# Side-chain changes in a nanobody modelled against replication protein A 14 kDa subunit

Target, the replication protein A 14 kDa subunit from Collembola: MSTEGVARQRVNGALMNQYHGKPICVLGYILKADGGTSFQVKSSDGAQINVRLKQPISEPLSGLVEVYGIGQGKNLVLADGYTTFAEEVSAKFDIVTYNEYVKLINTTDEDNPWKLRT

Starting nanobody (VHH): QVQLVESGGGLVQAGGSLRLSCAASGNIPSIAYAGWYRQTPGSQRELVATINAEGNYGAGNTNYVDSVKGRFTISGDNAKNTVYLQMSSLKPEDTAVYYCNLFIWLRDPYSLKHYWGQGTQVTVSS

Folding the sequences together gives this model.
């Protein structure tokens, strides 16, 4: 994924509604894929996010996935693409640390991310 | 194996300046996010400044606690895997141990790792 052409904000489920209509990136684990144009992802904070593609899925989906698209409300991404990872990478990925990072990059100036629950 | 080396602390007169550095050594592909925190004895570690380093080091990617706005500047150098805190117009209340905090993307395997520095003392005399 290139950051130079389109600015995409990494978000988790709790942040989705704030990014309605905006380009986002959601990283998480495949929950289920129906073989059609959609699948579900457990985001880094544990939320269930629906992902809708323009084209049918042509490969098996499992493990860690990074989804790129336009956020729609609190639990849908109109995706323009995604990246999958090898099983070894998916199994070892520290999603808890990733979620801390997502929260930090979305914190406002006045918040102290190490003192507050958010 | 990643190690953080903090430097640039020391004793300075009120109104003076210091530049703190935090260099990530080892085989490190990129810094994703960096922060500087400070701690005085008997207090919790508090946020000072942060920079979202993913992409580039633009002005909209930084945050500061109100007490340092206009006096401190966080910046980074991706080529050196180093983050800086430029401190100006220093006050005695800025006296603390300063810690850098880095989130780093590794390529092999793809992962995000989180590290704290050991701390560097800054002492501002009146």
């Amino acid at each position: 994924m290139s950051t130079e052409g389109v600015a995409r904000q990494r978000v988790n489920g709790a942040l989705m509604n704030q990014y309605h209509g905006k380009p986002i990136c959601v990283l998480g684990y495949i929950l289920k894929a129906d073989g059609g144009t959609s699948f579900q992802v457990k985001s880094s904070d544990g939320a269930q996010i629906n992902v809708r593609l323009k084209q049918p899925i042509s490969e098996p989906l499992s493990g860690l996935v990074e989804v790129y698209g336009i956020g729609q409300g609190k639990n849908l991404v109109l995706a323009d693409g995604y990246t999958t990872f090898a099983e070894e990478v998916s199994a070892k990925f520290d999603i808890v640390t990733y979620n801390e990072y997502v929260k930090l990059i979305n914190t406002t100036d006045e918040d102290n991310p190490w003192k507050l629950r958010t | 194996q990643v190690q953080l080396v903090e430097s640039g602390g020391g004793l300075v007169q009120a109104g003076g300046s210091l530049r703190l550095s935090c260099a990530a050594s080892g085989n490190i592909p990129s810094i994703a996010y960096a922060g500087w925190y400070r701690q005085t004895p008997g207090s919790q570690r508090e946020l000072v400044a942060t920079i979202n380093a993913e992409g580039n080091y633009g002005a909209g990617n930084t945050n500061y606690v109100d007490s340092v706005k206009g006096r401190f500047t966080i910046s980074g150098d991706n080529a050196k895997n180093t983050v800086y805190l430029q401190m100006s117009s220093l006050k005695p209340e800025d006296t603390a141990v300063y810690y850098c905090n880095l989130f780093i993307w590794l390529r092999d395997p793809y992962s995000l790792k989180h590290y704290w520095g050991q701390g560097t003392q800054v002492t501002v005399s009146s």

The site combines a helical surface of the target, including T97, Y98, Y101, L104 and I105, with loop residues such as R10, F85 and F93. The starting nanobody meets it with all three CDRs and part of its framework. Numbering is sequential along each chain rather than by an antibody scheme.

All structures and outcomes are computed, not measured, and each outcome reflects how a prediction model rates the interface. Every design is made from and compared with the baseline, the best sequence up to that point. Changes always refer to the nanobody.

## Design 1: S111G

S111, in CDR3, only grazes target F93. With glycine here, the design ranks about level with the starting nanobody, which remains the baseline. G111 makes the same faint contact, while nanobody F103 loses touch with target E100. The serine hydroxyl appears to contribute little.

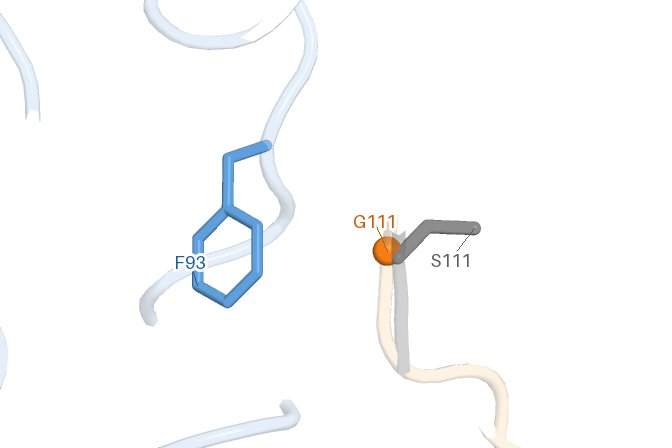
S111G beside target F93, with the old side chain in gray, the new one in orange and target residues in blue. Throughout, dashed lines are the polar contacts of just the one model drawn; the discussion ignores those that don't recur across predictions.

## Design 2: E54D and S111N

E54, in CDR2, forms a salt bridge with target R10 and a hydrogen bond to target Y101, while S111 lies at the edge of target F93. Together the changes increase predicted affinity, and both enter the baseline.

The shorter D54 keeps the hydrogen bond but gives up the salt bridge. N111 rests against F93 and hydrogen-bonds to the target backbone at K92 and D94. Elsewhere, nanobody W105 gains contact with R10, and nanobody K113 forms a salt bridge with D94. An amide anchoring CDR3 to exposed backbone is a plausible explanation, but neither change is tested alone.

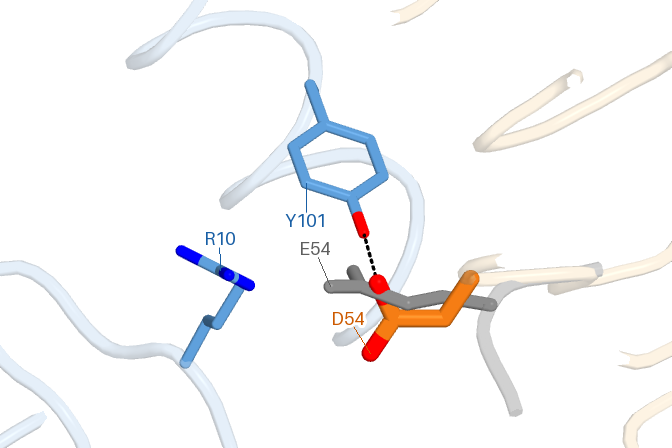
E54D with target R10 and Y101.

## Design 3: H114S

Nanobody H114, in CDR3, lies against the target's W114. The serine variant outperforms the baseline in silico and takes its place. The pose shifts, and S114 makes only slight contact with target T97. A smaller side chain may let the nanobody settle more favorably, although the contacts alone do not explain the gain.

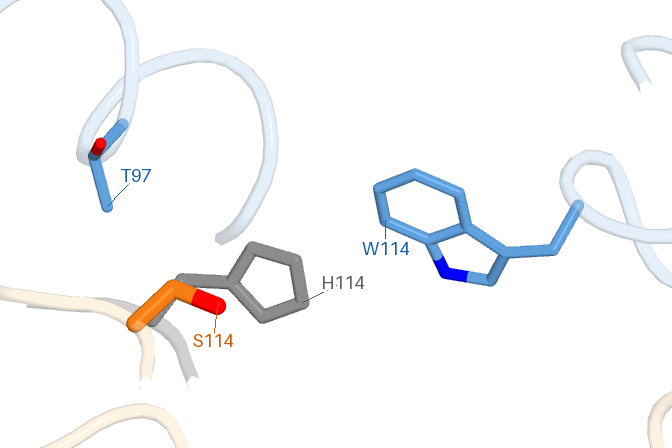
H114S with target T97 and W114.

## Design 4: N111K

N111 hydrogen-bonds to the backbone of target K92 and D94 and leans on target F93. Lysine is expected to reduce affinity sharply, so asparagine stays.

K111 still touches F93, but the backbone bonds disappear and the pose moves. Nanobody P109 gains contact with K92, while nanobody W105, L112 and K113 lose their packing against target R10, T97 and D94, respectively. The long, charged side chain probably cannot reproduce the amide's short-range bonding and unsettles the surrounding loop.

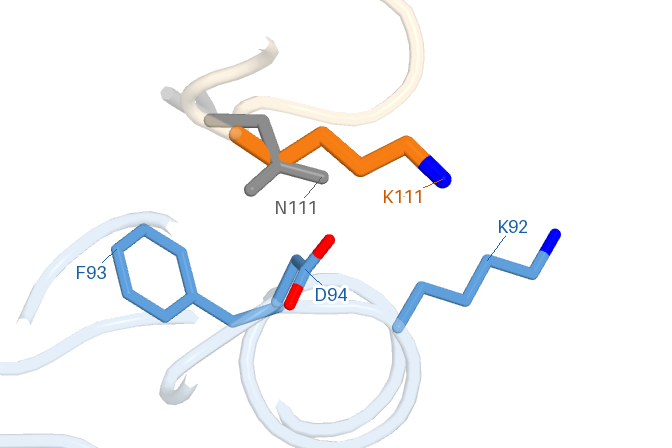
N111K with target K92, F93 and D94.

## Design 5: Y33V and N52F

Y33, in CDR1, covers target Y101, L104 and I105, and N52, in CDR2, also touches I105. The double variant ranks far lower and is discarded. It yields no reliable model of the complex, so its contacts cannot be read. Valine may leave the hydrophobic helix face uncovered, or phenylalanine may crowd I105, but the two effects cannot be separated.

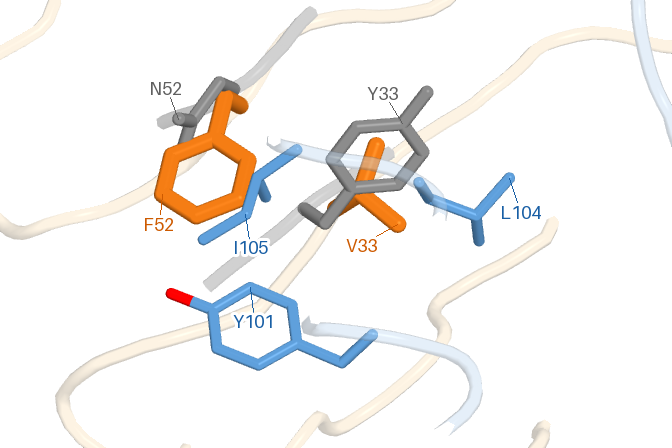
N52F and Y33V laid onto the earlier design's pose, with target Y101, L104 and I105.

## Design 6: P109T

Nanobody P109, in CDR3, brushes target V89. The predicted effect of threonine is strongly negative, and proline is retained. T109 brushes V89 in much the same way, so the contacts do not account for the loss. Proline restricts the backbone and may help shape CDR3 so that the neighboring Y110 and N111 meet the target.

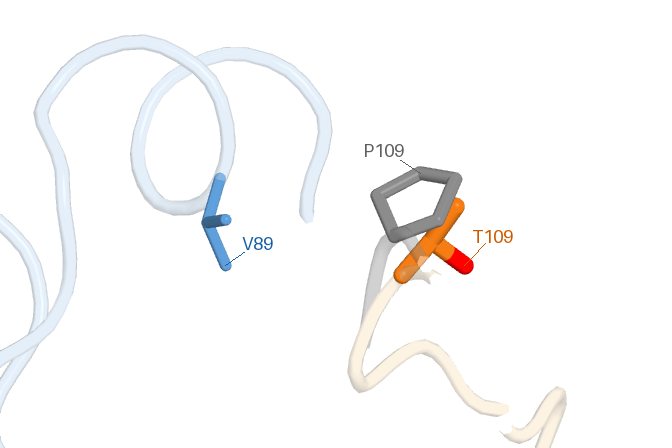
P109T with target V89.

## Design 7: F103P

F103, in CDR3, sits against T97, E100, Y101 and L104 on the target helix. With proline, predicted affinity decreases steeply, and the baseline stands. The variant cannot be placed on the target with confidence. Proline removes both a broad aromatic surface and a backbone NH, so it probably costs helix contact and may distort the base of the loop.

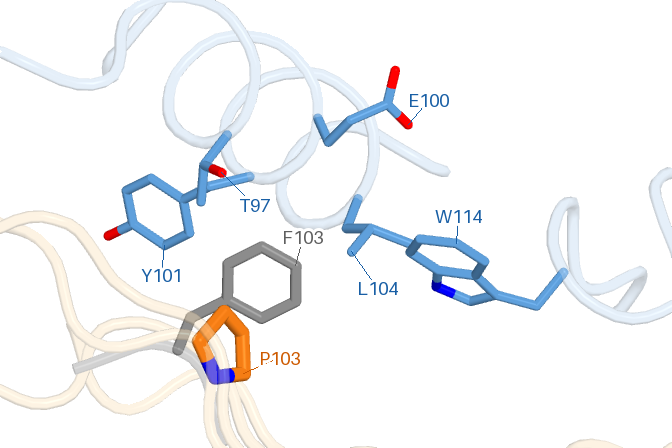
F103P laid onto the earlier design's pose, with target T97, E100, Y101, L104 and W114.

## Design 8: P29R

P29, in CDR1, makes no persistent contact with the target. Arginine at this position is expected to enhance affinity and is carried forward. R29 has no persistent contact either, which leaves the gain unexplained by the interface. Greater freedom in CDR1 or a longer-range effect of the added charge is possible.

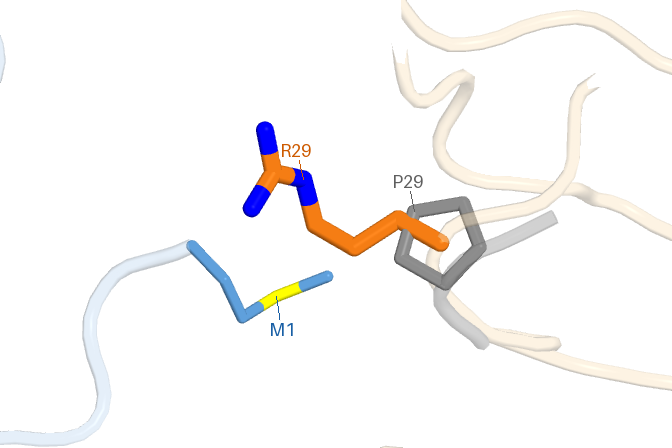
P29R with target M1.

## Design 9: Y57R

Y57, in CDR2, lies along target R8 and Q9. The change leaves the ranking essentially unaltered and is not adopted. In a shifted pose, R57 rests against Q9 and hydrogen-bonds to it, but no longer lies along R8. The new polar bond may roughly offset the lost ring contact.

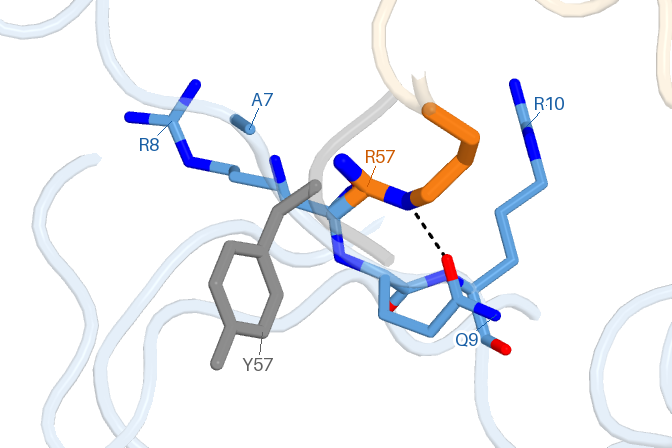
Y57R with target A7, R8, Q9 and R10, the old binder laid onto the new pose.

## Design 10: G58N

G58, in CDR2, hydrogen-bonds through its backbone to target Q9. The asparagine variant performs much like the baseline in silico, and glycine stays. N58 has no lasting contact with the target, which suggests that the bond to Q9 is dispensable.

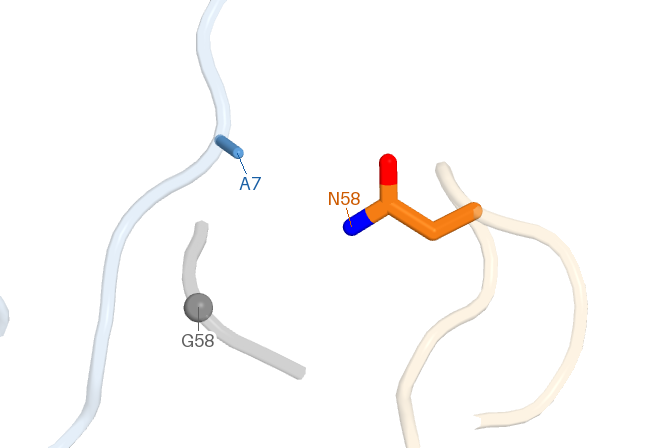
G58N with target A7, the old binder laid onto the new pose.

## Design 11: D54N and F103L

In the current baseline, D54 only grazes target Y101, while F103 spans target T97, E100, Y101 and L104. This pair underperforms in silico, and neither change is kept.

N54 still grazes Y101, but L103 retains only Y101 among the phenylalanine's partners. As the pose shifts, nanobody W105 gains contact with Y101, and nanobody Y110 leaves target V89 and hydrogen-bonds to target E66. Leucine's poorer coverage of the helix is a likely cause, though removing the charge at position 54 may also contribute.

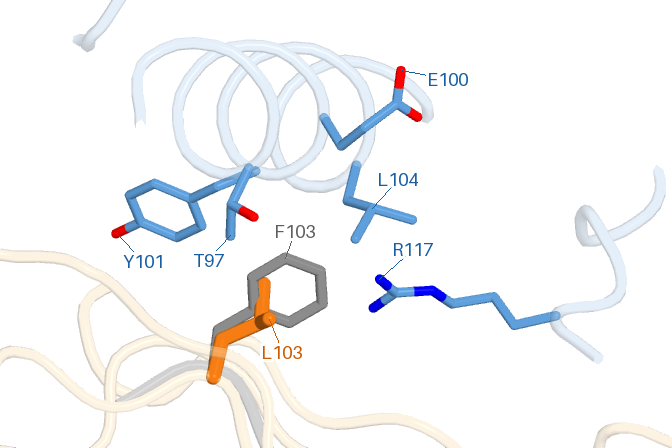
F103L with target T97, E100, Y101, L104 and R117.

## Design 12: F103Y

This change adds a hydroxyl to the ring that meets target T97, E100, Y101 and L104. The predicted effect is neutral, so phenylalanine remains. The pose shifts, with Y103 lying against T97, Y101 and L104 and hydrogen-bonding to E100. Taken with the proline and leucine designs, this suggests that the aromatic ring is the useful feature and that the extra bond brings no net benefit.

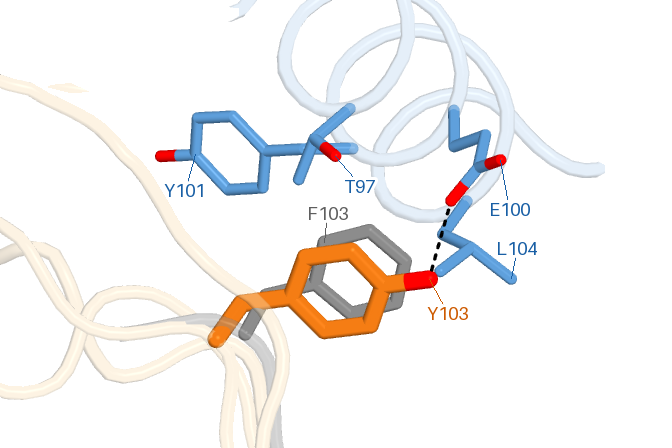
F103Y with target T97, E100, Y101 and L104.

## Design 13: Y110F

Y110, in CDR3, nestles against target F85, V89 and F93. Predicted affinity holds about steady without its hydroxyl, and the baseline is unchanged. F110 keeps the same partners despite a shift in pose. The ring probably does the work on this nonpolar patch.

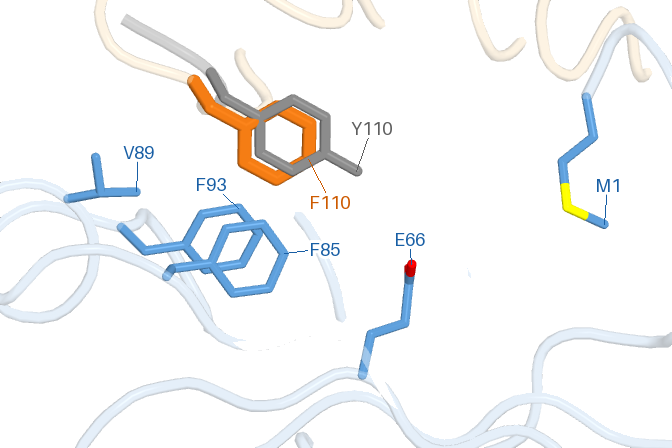
Y110F with target M1, E66, F85, V89 and F93.

## Design 14: A32W

A32, in CDR1, sets its methyl group against target Y101. Tryptophan ranks far below the baseline and is dropped. No dependable binding pose emerges. Because alanine already reaches Y101, there is probably no room for an indole ring, which would hold the nanobody away from the helix.

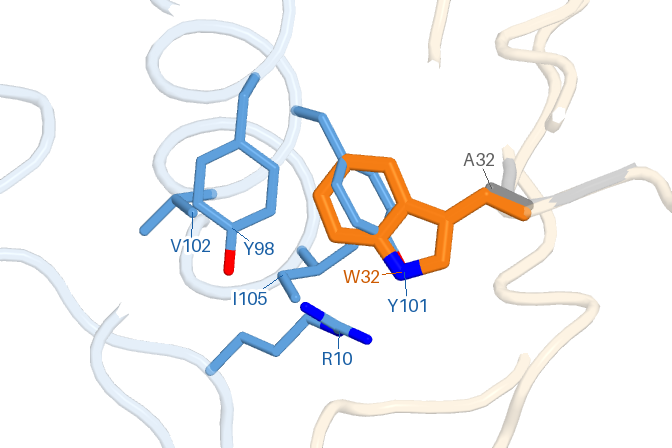
A32W laid onto the earlier design's pose, with target R10, Y98, Y101, V102 and I105.

## Design 15: W105D

Nanobody W105, in CDR3, contacts target R10, F93 and Y98. Aspartate lowers predicted affinity by a large margin, and tryptophan is retained. The pose changes, and D105 forms no stable contact, even with the oppositely charged R10. A short carboxylate presumably cannot replace the flat surface that tryptophan offers to aromatic rings and an arginine side chain.

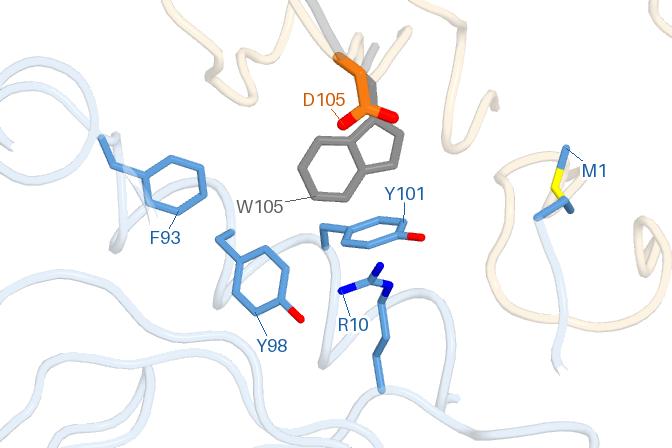
W105D with target M1, R10, F93, Y98 and Y101.

## Design 16: N56E and Y110F

N56, in CDR2, lightly touches target T3, A7 and R8, and Y110 rests on target F85, V89 and F93. The combination ranks about the same as the baseline and does not replace it. E56 makes no consistent contact, so no stable salt bridge to R8 appears, while F110 preserves the ring's contacts. Since Y110F alone is also neutral, position 56 seems to matter little.

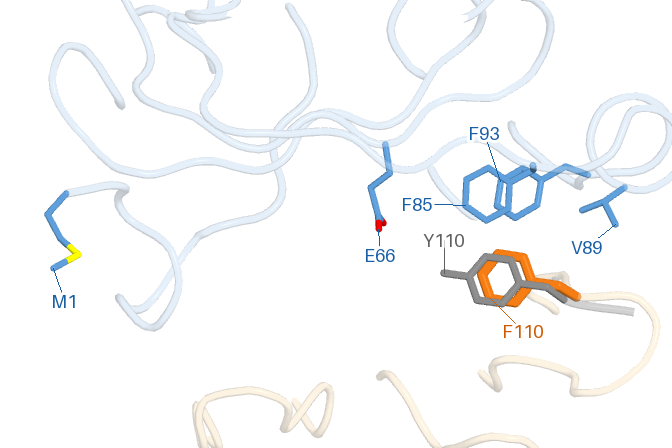
Y110F with target M1, E66, F85, V89 and F93.

## The final sequence

The best overall is design 8, which carries P29R, E54D, S111N and H114S. It ranks far higher than the starting nanobody, and its interface is predicted with confidence.

Final nanobody: QVQLVESGGGLVQAGGSLRLSCAASGNIRSIAYAGWYRQTPGSQRELVATINADGNYGAGNTNYVDSVKGRFTISGDNAKNTVYLQMSSLKPEDTAVYYCNLFIWLRDPYNLKSYWGQGTQVTVSS

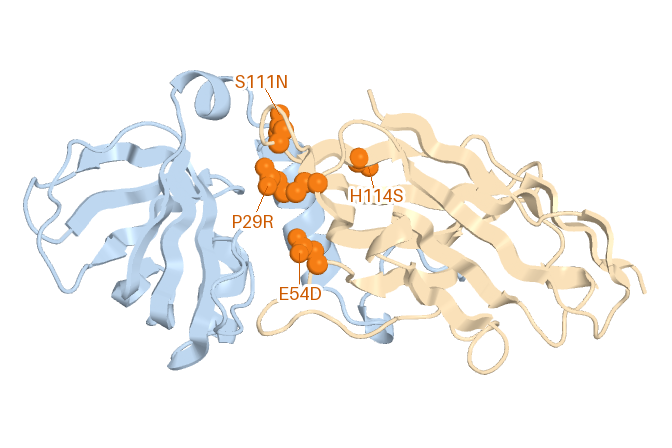
The whole final complex, with the target in pale blue, the nanobody in pale orange and side chains that differ from the start as orange spheres.

## What the predictions favor at this site

The modelled interface centers on the target helix around Y101 and the adjacent patch around F93. On the helix, the predictions favor an aromatic ring at nanobody position 103, either phenylalanine or tyrosine, and a small side chain at 32. Nanobody Y33 and L112 add hydrophobic coverage, although neither is varied alone.

Around target F93, they favor tryptophan at nanobody position 105, accept tyrosine or phenylalanine at 110, and prefer asparagine at 111, where it can bond to the backbone of target K92 and D94. Nanobody K113 supplies a salt bridge to target D94, and framework K69 another to target D109, though neither lysine is tested. Proline at nanobody position 109, serine at 114 and arginine at 29 are also favored, possibly through loop shape or placement. Nanobody positions 56 to 58 tolerate the changes tried without benefiting from them.

The predictions argue against bulk at nanobody position 32, aspartate at 105, lysine at 111, proline at 103 and threonine at 109, as well as the pairs Y33V with N52F and D54N with F103L. Overall, they favor preserving close aromatic contact and the shape of CDR3, with a short polar side chain where the target exposes its backbone.